Researcher: A loop methionine stands out at this site on FerE, a protein from Gammaproteobacteria. The binder is an antibody Fv.

FerE: MTVYKISLINCMEQTDIECSDDEYIIDAAEKAGVELPYSCRAGACSTCVCLAISGTYDNSDQSFLDDEQISKGYLLACTAYPTSDVTMYTHLEKNLY

Starting Fv: VH: QVQLQESGPGLVKPSETLSLTCTVSGFSVSSNSLHWVRQAPGKGLEWLGVIDTDGDTNYNTPFTSRLTISVDTSKNQFSLKLSSVTAADTAVYYCAREDALVFDHWGQGTLVTVSS VL: EIVLTQSPDFQSVTPKEKVTITCRASQSVVYFLHWYQQKPDQSPKLLIKHASRLESGIPSRFSGSGSGTDFTLTINSLEAEDAATYYCQQLMGGSSTFGQGTKLEIK

Predicted complex (target, then binder):
């Protein structure tokens, strides 16, 4: 397992956390004391949506986002594993709709 | 296809109100934050303001007393009104869509000249 | 208000050279910084979003870097068609500003 740096950007504040490649990003955020929004935690809703601006990740467990949203860089933090260092904007459910 | 198109009079007299409409297609006017930007001849881009998906507006500080941005969902349009214009308001006016926190589409722009 | 200052205002360049344009923000914009290209009588065209992400359909000779207050647009191996004015933009919290622009001309 490899540990990556995840940079979480909430408005103007950047917080860096560590996340292993077998750990969901929202779980790593909780361990680091960073509160991300969630509801279902099963990849079936949009509450935990983030927008990746760099890096790669495995988002295969999600079932809410369509292909166009995924291509723009949207991901669900509750079901995404990092496969590199990732930088992402958080708290974006309102922007999705 | 996402498209935005500005329309309105090309000539406005000083002290009157500049009124423009942006007609959008390929998406609903209510689904994205929508912006107005202008560019005086030979000058740079100047952000004027935004209307968000909740209908809330935010205007660039110099324009707060003169600018109104509004939306008409039934026509899939949003509009700009700038009151008390002077020659300094002569510019090309652009509408733009915000998506994924960036302006992904712009209208073609329309020149508005303020002259007597 | 966040002020964006670009450098240089104007540059005359030779094809195939590397061109670097900078944008400095008066306060941190984190990664909320975008680059646009504008040719005469055209609307702006998005090149780089979120400081470093290349927009789809934009040639790979364009790249962006930076975060916080200091940002750079790089054109590696300039083409004649790249003669244009370039703007940086911050878009944060429902407001935006643009840099003053950098005009590139071909020698």
């Amino acid at each position: 397992m490899t540990v990556y740096k995840i940079s979480l950007i909430n408005c103007m504040e950047q917080t860096d956390i560590e996340c292993s490649d077998d750990e969901y990003i929202i779980d790593a955020a909780e361990k680091a004391g960073v509160e991300l929004p969630y509801s279902c935690r099963a990849g079936a809703c949009s509450t935990c949506v983030c927008l990746a601006i760099s890096g790669t990740y495995d988002n295969s467990d999600q079932s809410f986002l369509d292909d166009e949203q995924i291509s723009k860089g949207y991901l669900l933090a509750c079901t995404a594993y990092p496969t590199s260092d990732v930088t992402m904007y958080t708290h974006l459910e309102k922007n999705l709709y | 296809q996402v498209q935005l198109q500005e329309s309105g009079p090309g000539l406005v007299k000083p002290s009157e109100t500049l009124s423009l409409t942006c007609t959008v297609s390929g998406f609903s006017v209510s689904s994205n934050s929508l912006h107005w930007v202008r560019q005086a001849p030979g000058k740079g881009l100047e952000w004027l303001g935004v209307i968000d998906t909740d209908g809330d507006t935010n205007y660039n500080t110099p324009f707060t007393s003169r600018l109104t941005i509004s939306v008409d969902t039934s026509k899939n349009q949003f509009s700009l009104k700038l009151s008390s214009v002077t020659a300094a308001d002569t510019a090309v006016y652009y509408c733009a869509r915000e998506d994924a926190l960036v302006f992904d589409h712009w209208g073609q722009g329309t020149l508005v000249t303020v002259s007597s | 208000e966040i002020v964006l200052t670009q450098s240089p205002d104007f540059q005359s360049v030779t094809p195939k050279e590397k061109v670097t344009i900078t944008c400095r923000a008066s306060q941190s914009v984190v990664y909320f910084l975008h680059w646009y290209q504008q040719k005469p009588d055209q609307s702006p065209k998005l090149l780089i979003k979120h400081a470093s992400r290349l927009e789809s359909g934009i040639p790979s000779r364009f790249s962006g870097s930076g975060s916080g207050t200091d940002f750079t647009l790089t054109i590696n191996s300039l083409e004649a068609e790249d003669a244009a004015t370039y703007y940086c933009q911050q878009l944060m919290g429902g407001s935006s500003t643009f840099g003053q622009g950098t005009k590139l001309e071909i020698k």

How should I read the comparisons?

Modeller: Every structure and outcome here is computed, and none comes from a binding experiment. Each step is compared with the baseline, the best design so far. Binder residues carry VH or VL, unlabelled ones are FerE's, and numbering runs sequentially along each chain.

Researcher: What does VH N32→H/VL M92→Y do?

Modeller: VH N32 has no steady contact, and VL M92 rests on M12. Predicted affinity is higher, so both swaps enter the baseline. The tyrosine covers C11 as well as M12, which may help, while the histidine finds no steady partner. Neither can be credited alone.

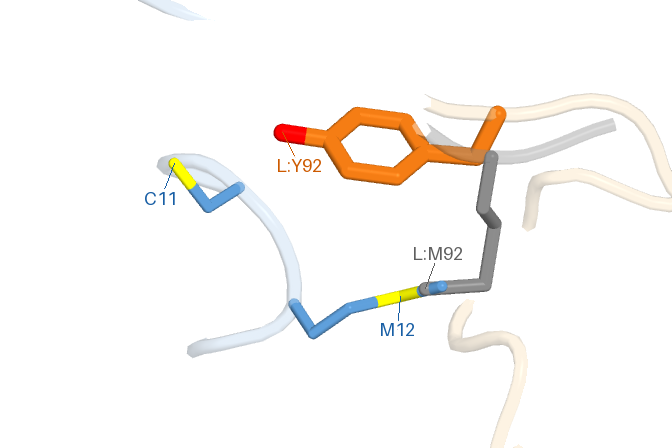
VL M92→Y beside C11 and M12, with the old side chain gray, the new one orange and target residues blue. These views use one predicted model apiece and draw its polar contacts as dashes; the description keeps to bonds found in a majority of the models.

Researcher: And VL R53→V?

Modeller: The arginine lies against I53 and hydrogen-bonds to the backbones of A52 and K72. The ranking hardly moves, and the baseline stays. Valine only grazes I53, suggesting those bonds add little.

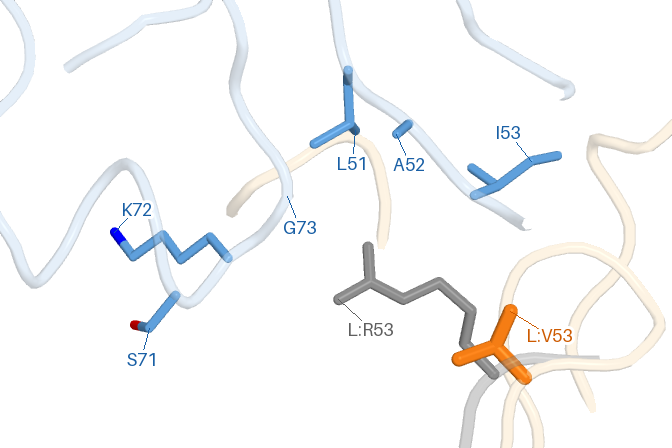
VL R53→V near A52, I53 and K72.

Researcher: What about VL V30→F?

Modeller: The valine sits against I9 and M12. This variant ranks worse. Phenylalanine keeps both contacts and reaches E13 and Q14, polar neighbours that may suit a large nonpolar ring poorly.

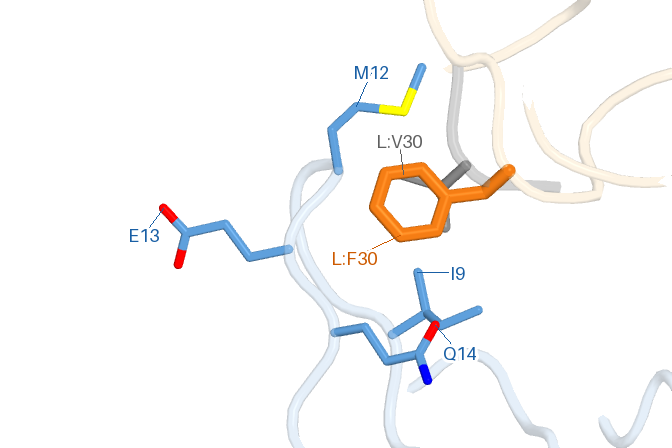
VL V30→F with I9, M12, E13 and Q14.

Researcher: How does VL Y92→I fare?

Modeller: The tyrosine covers C11 and M12. Predicted affinity is about the same, so tyrosine stays. Isoleucine touches only M12, which suggests the C11 contact is dispensable.

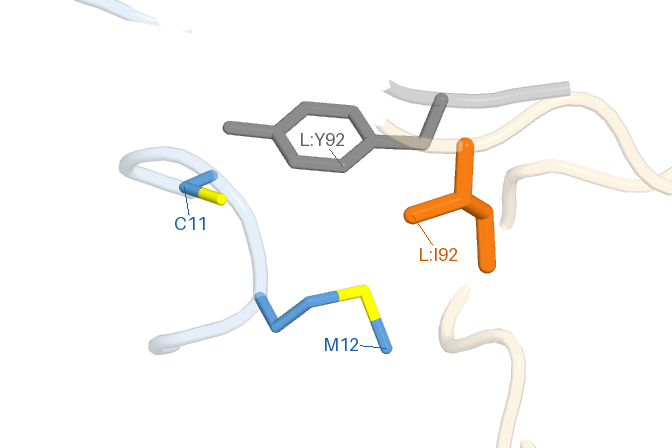
VL Y92→I beside C11 and M12.

Researcher: And VL R53→N/VL Y92→S?

Modeller: The arginine meets A52, I53 and K72, and the tyrosine C11 and M12. The calculation has no clear preference, and neither swap is kept. Asparagine hydrogen-bonds to the I53 backbone and serine still touches M12, so smaller residues seem adequate here.

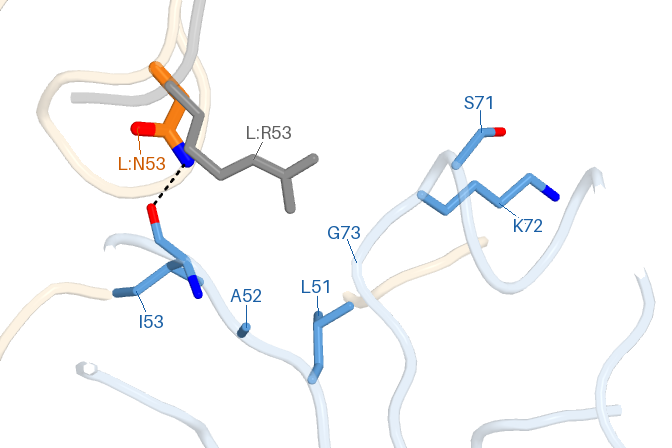
VL R53→N near A52, I53 and K72.

Researcher: What happens with VL F32→S?

Modeller: The phenylalanine presses against I9, M12 and Y89. The modelled interface improves, and serine joins the baseline. It keeps M12 and hydrogen-bonds to Y89 through both backbone and side chain, although VL H50 loses its own bond to Y89. VH A100 and VH L101 gain contact with L51, so removing the ring may let the Fv settle closer.

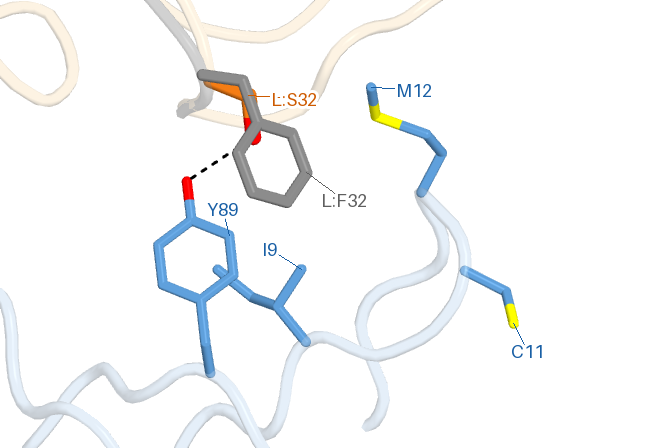
VL F32→S among I9, C11, M12 and Y89.

Researcher: How about VH S31→T/VL R53→N?

Modeller: The serine brushes Y97, and the arginine now just rests on I53. The pair is favored by the calculation and carried forward. Threonine lies against Y97, perhaps through its added methyl, while asparagine hydrogen-bonds to the I53 backbone. Either could contribute.

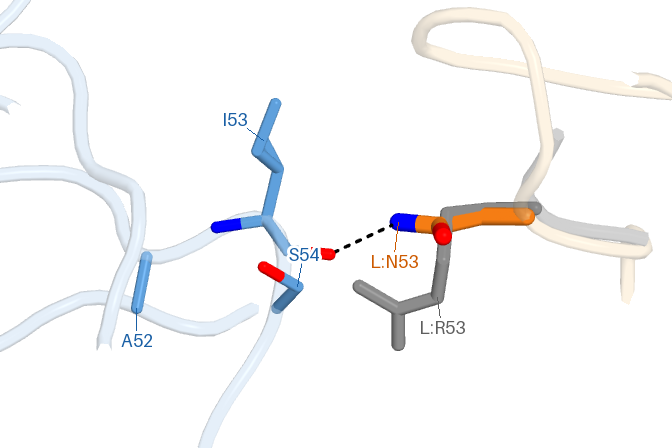
VL R53→N beside A52, I53 and S54.

Researcher: What comes of VH D99→Q/VH L101→D?

Modeller: The aspartate forms a salt bridge with K72, and the leucine nestles among L51, Y89 and L92. Predicted affinity is far lower. The Fv cannot be placed reliably, so its new contacts are unknown. Losing a charge pair while putting an acid into a hydrophobic patch is a plausible cause.

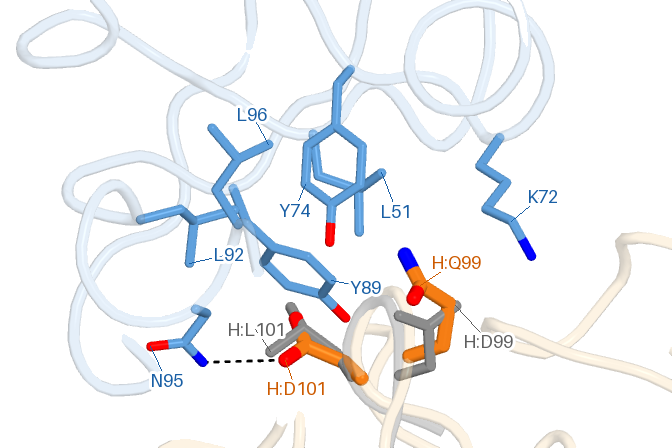
VH D99→Q/VH L101→D with L51, K72, Y89 and L92.

Researcher: And VH D99→R/VH L101→Y?

Modeller: The starting contacts are again K72 and that hydrophobic patch. This design ranks far worse. Arginine pairs with E68 and touches Y97 and K72, while tyrosine hydrogen-bonds to N95 but leaves L51. The new bonds apparently cannot offset the lost packing and a positive charge beside K72.

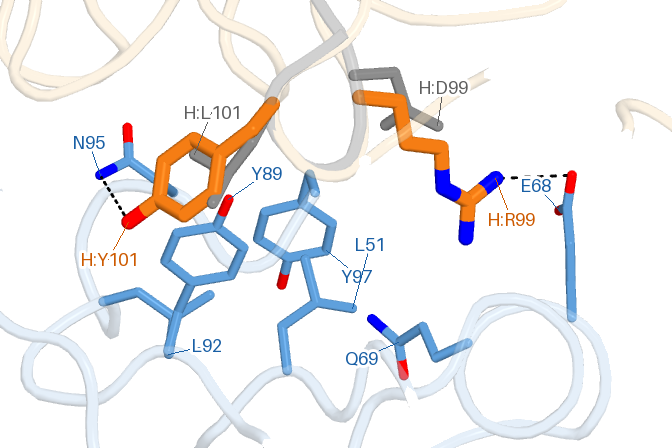
VH D99→R/VH L101→Y with L51, E68, Y89, N95 and Y97.

Researcher: What does VH D52→Y/VL V29→Y give?

Modeller: The aspartate pairs with K94, and the valine touches M12. The variant is expected to be a much weaker binder. Each tyrosine keeps the same neighbour, but the salt bridge goes, though VH D56 forms another with K94. Either the lost acid or bulk beside M12 could be responsible.

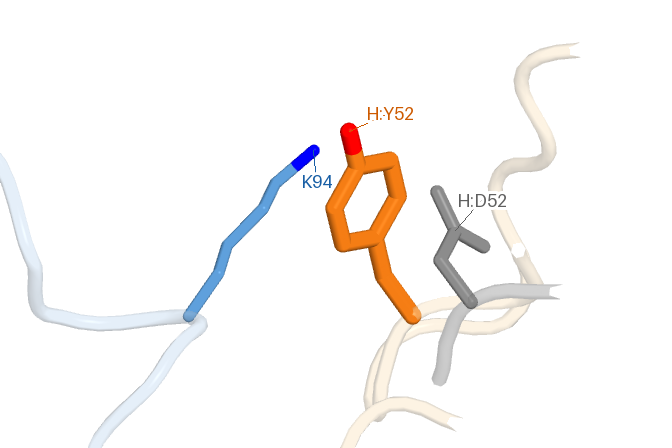
VH D52→Y beside K94.

Researcher: How does VH L101→I/VL Y92→S compare?

Modeller: The leucine contacts L51, Y89 and L92. The tyrosine now meets C11, M12 and Y89, with a hydrogen bond to the C11 backbone. The calculation disfavors the pair. Isoleucine keeps leucine's partners, serine retains only M12, and VL S32 loses its backbone bond to Y89. Since this serine is tolerated in an earlier pairing, isoleucine's different branching may matter.

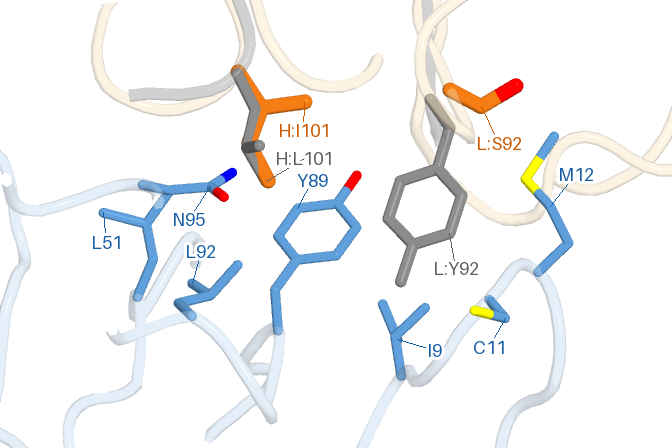
VH L101→I/VL Y92→S with C11, M12, L51, Y89 and L92.

Researcher: And VH A100→W?

Modeller: The alanine fits against L51 and Y74. The modelled interface deteriorates sharply. Tryptophan keeps L51 and reaches K72, bonding to its backbone, but loses Y74. The space probably suits a small side chain.

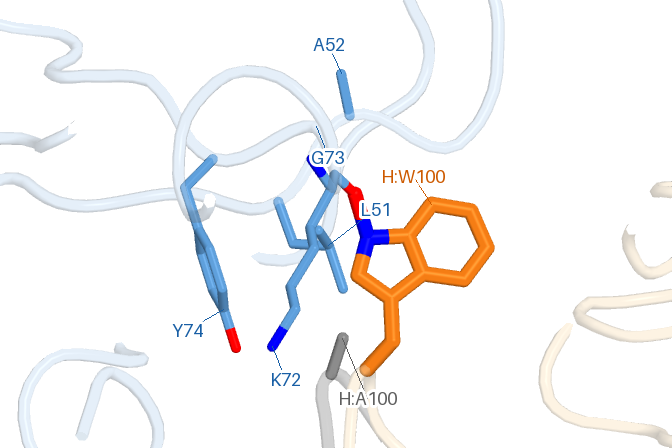
VH A100→W near L51, K72 and Y74.

Researcher: What about VL V29→Y/VL H50→F?

Modeller: The valine rests on M12 and the histidine on I53. Predicted affinity is much lower. Both contacts persist and phenylalanine adds Y89, but VL V30 leaves I9 and M12, and VH T31 leaves Y97. The bulky tyrosine may displace its loop, though its effect is not isolated.

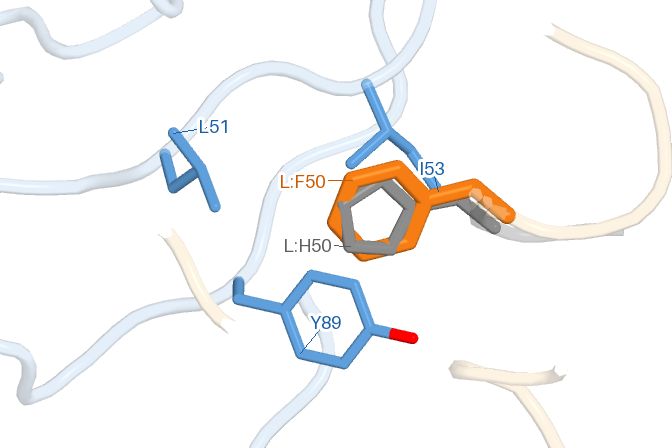
VL H50→F with L51, I53 and Y89.

Researcher: Where does VH D54→E/VL V29→W rank?

Modeller: This aspartate also pairs with K94, while the valine touches M12. The result ranks far worse. Glutamate touches K94 without a salt bridge, and tryptophan stays on M12 as VL V30 again loses I9 and M12. Both acid length and crowding could matter.

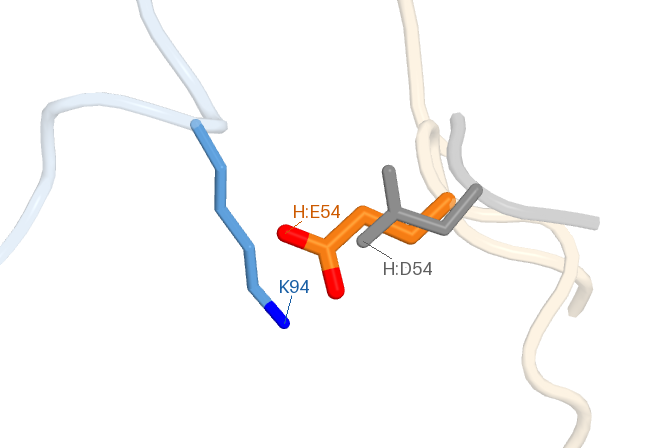
VH D54→E beside K94.

Researcher: And VL V30→L/VL Y31→D?

Modeller: The valine meets I9 and M12, and the tyrosine spans I9, I53 and T87. These swaps are strongly disfavored by the calculation. Leucine preserves valine's contacts, but aspartate keeps only I53, and VL V29 loses M12. A short acid is probably poor cover for this largely nonpolar surface.

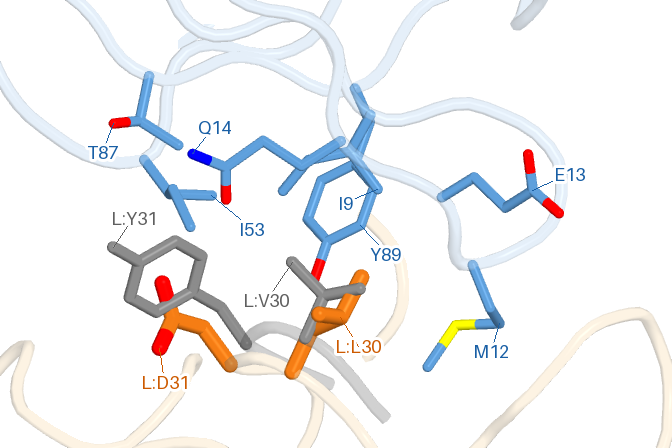
VL V30→L/VL Y31→D with I9, M12, I53 and T87.

Researcher: What follows from VL V30→T/VL Y92→S?

Modeller: The valine touches I9 and M12, and the tyrosine C11, M12 and Y89. Predicted affinity is essentially level, leaving the baseline unchanged. Threonine keeps valine's contacts, probably because their shapes are similar, and serine retains M12.

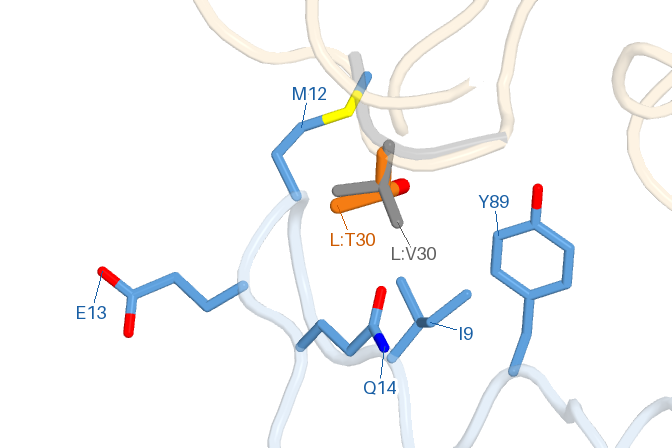
VL V30→T near I9 and M12.

Researcher: How about VL V30→I/VL Y31→G?

Modeller: The valine lies on I9 and M12, and the tyrosine across I9, I53 and T87. A weaker binder is expected. Isoleucine holds only I9, and glycine merely skims I53 and Y89. Losing the ring's broad coverage is a likely cost, though the swaps cannot be separated.

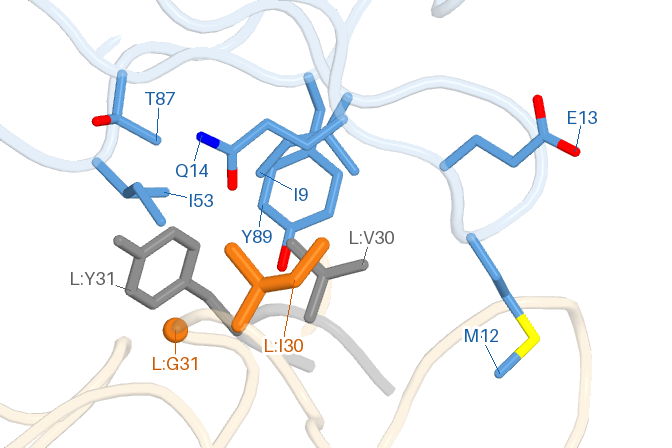
VL V30→I/VL Y31→G with I9, M12, I53, T87 and Y89.

Researcher: Which design is best overall?

Modeller: The one carrying VH S31→T/VH N32→H/VL F32→S/VL R53→N/VL M92→Y. It ranks far better than the start, with moderate confidence in its predicted interface.

Its sequence: VH: QVQLQESGPGLVKPSETLSLTCTVSGFSVSTHSLHWVRQAPGKGLEWLGVIDTDGDTNYNTPFTSRLTISVDTSKNQFSLKLSSVTAADTAVYYCAREDALVFDHWGQGTLVTVSS VL: EIVLTQSPDFQSVTPKEKVTITCRASQSVVYSLHWYQQKPDQSPKLLIKHASNLESGIPSRFSGSGSGTDFTLTINSLEAEDAATYYCQQLYGGSSTFGQGTKLEIK

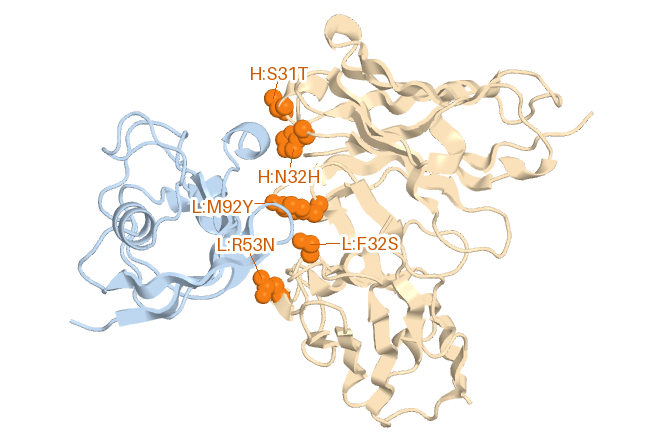
The whole final complex, with FerE pale blue, the Fv pale orange and side chains that differ from the start as orange spheres.

Researcher: So what does FerE want from a binder?

Modeller: The predictions favor aspartates facing its lysines: VH D52 and VH D54 at K94, and VH D99 at K72. On the nonpolar surface they favor small VH A100 against L51 and Y74, VH L101 among L51, Y89 and L92, and aromatic VL Y31 across I9, I53 and T87. Around M12 they prefer compact residues at VL 29 and VL 30, with VL S32 hydrogen-bonding to Y89. VH T31 and VL N53 are favored together, though VL 53 and VL 92 accept varied side chains.

The calculations discourage large rings at VH 100, VL 30 and probably VL 29. They also discourage replacing those aspartates, VH L101 or VL Y31, although that evidence comes from paired swaps.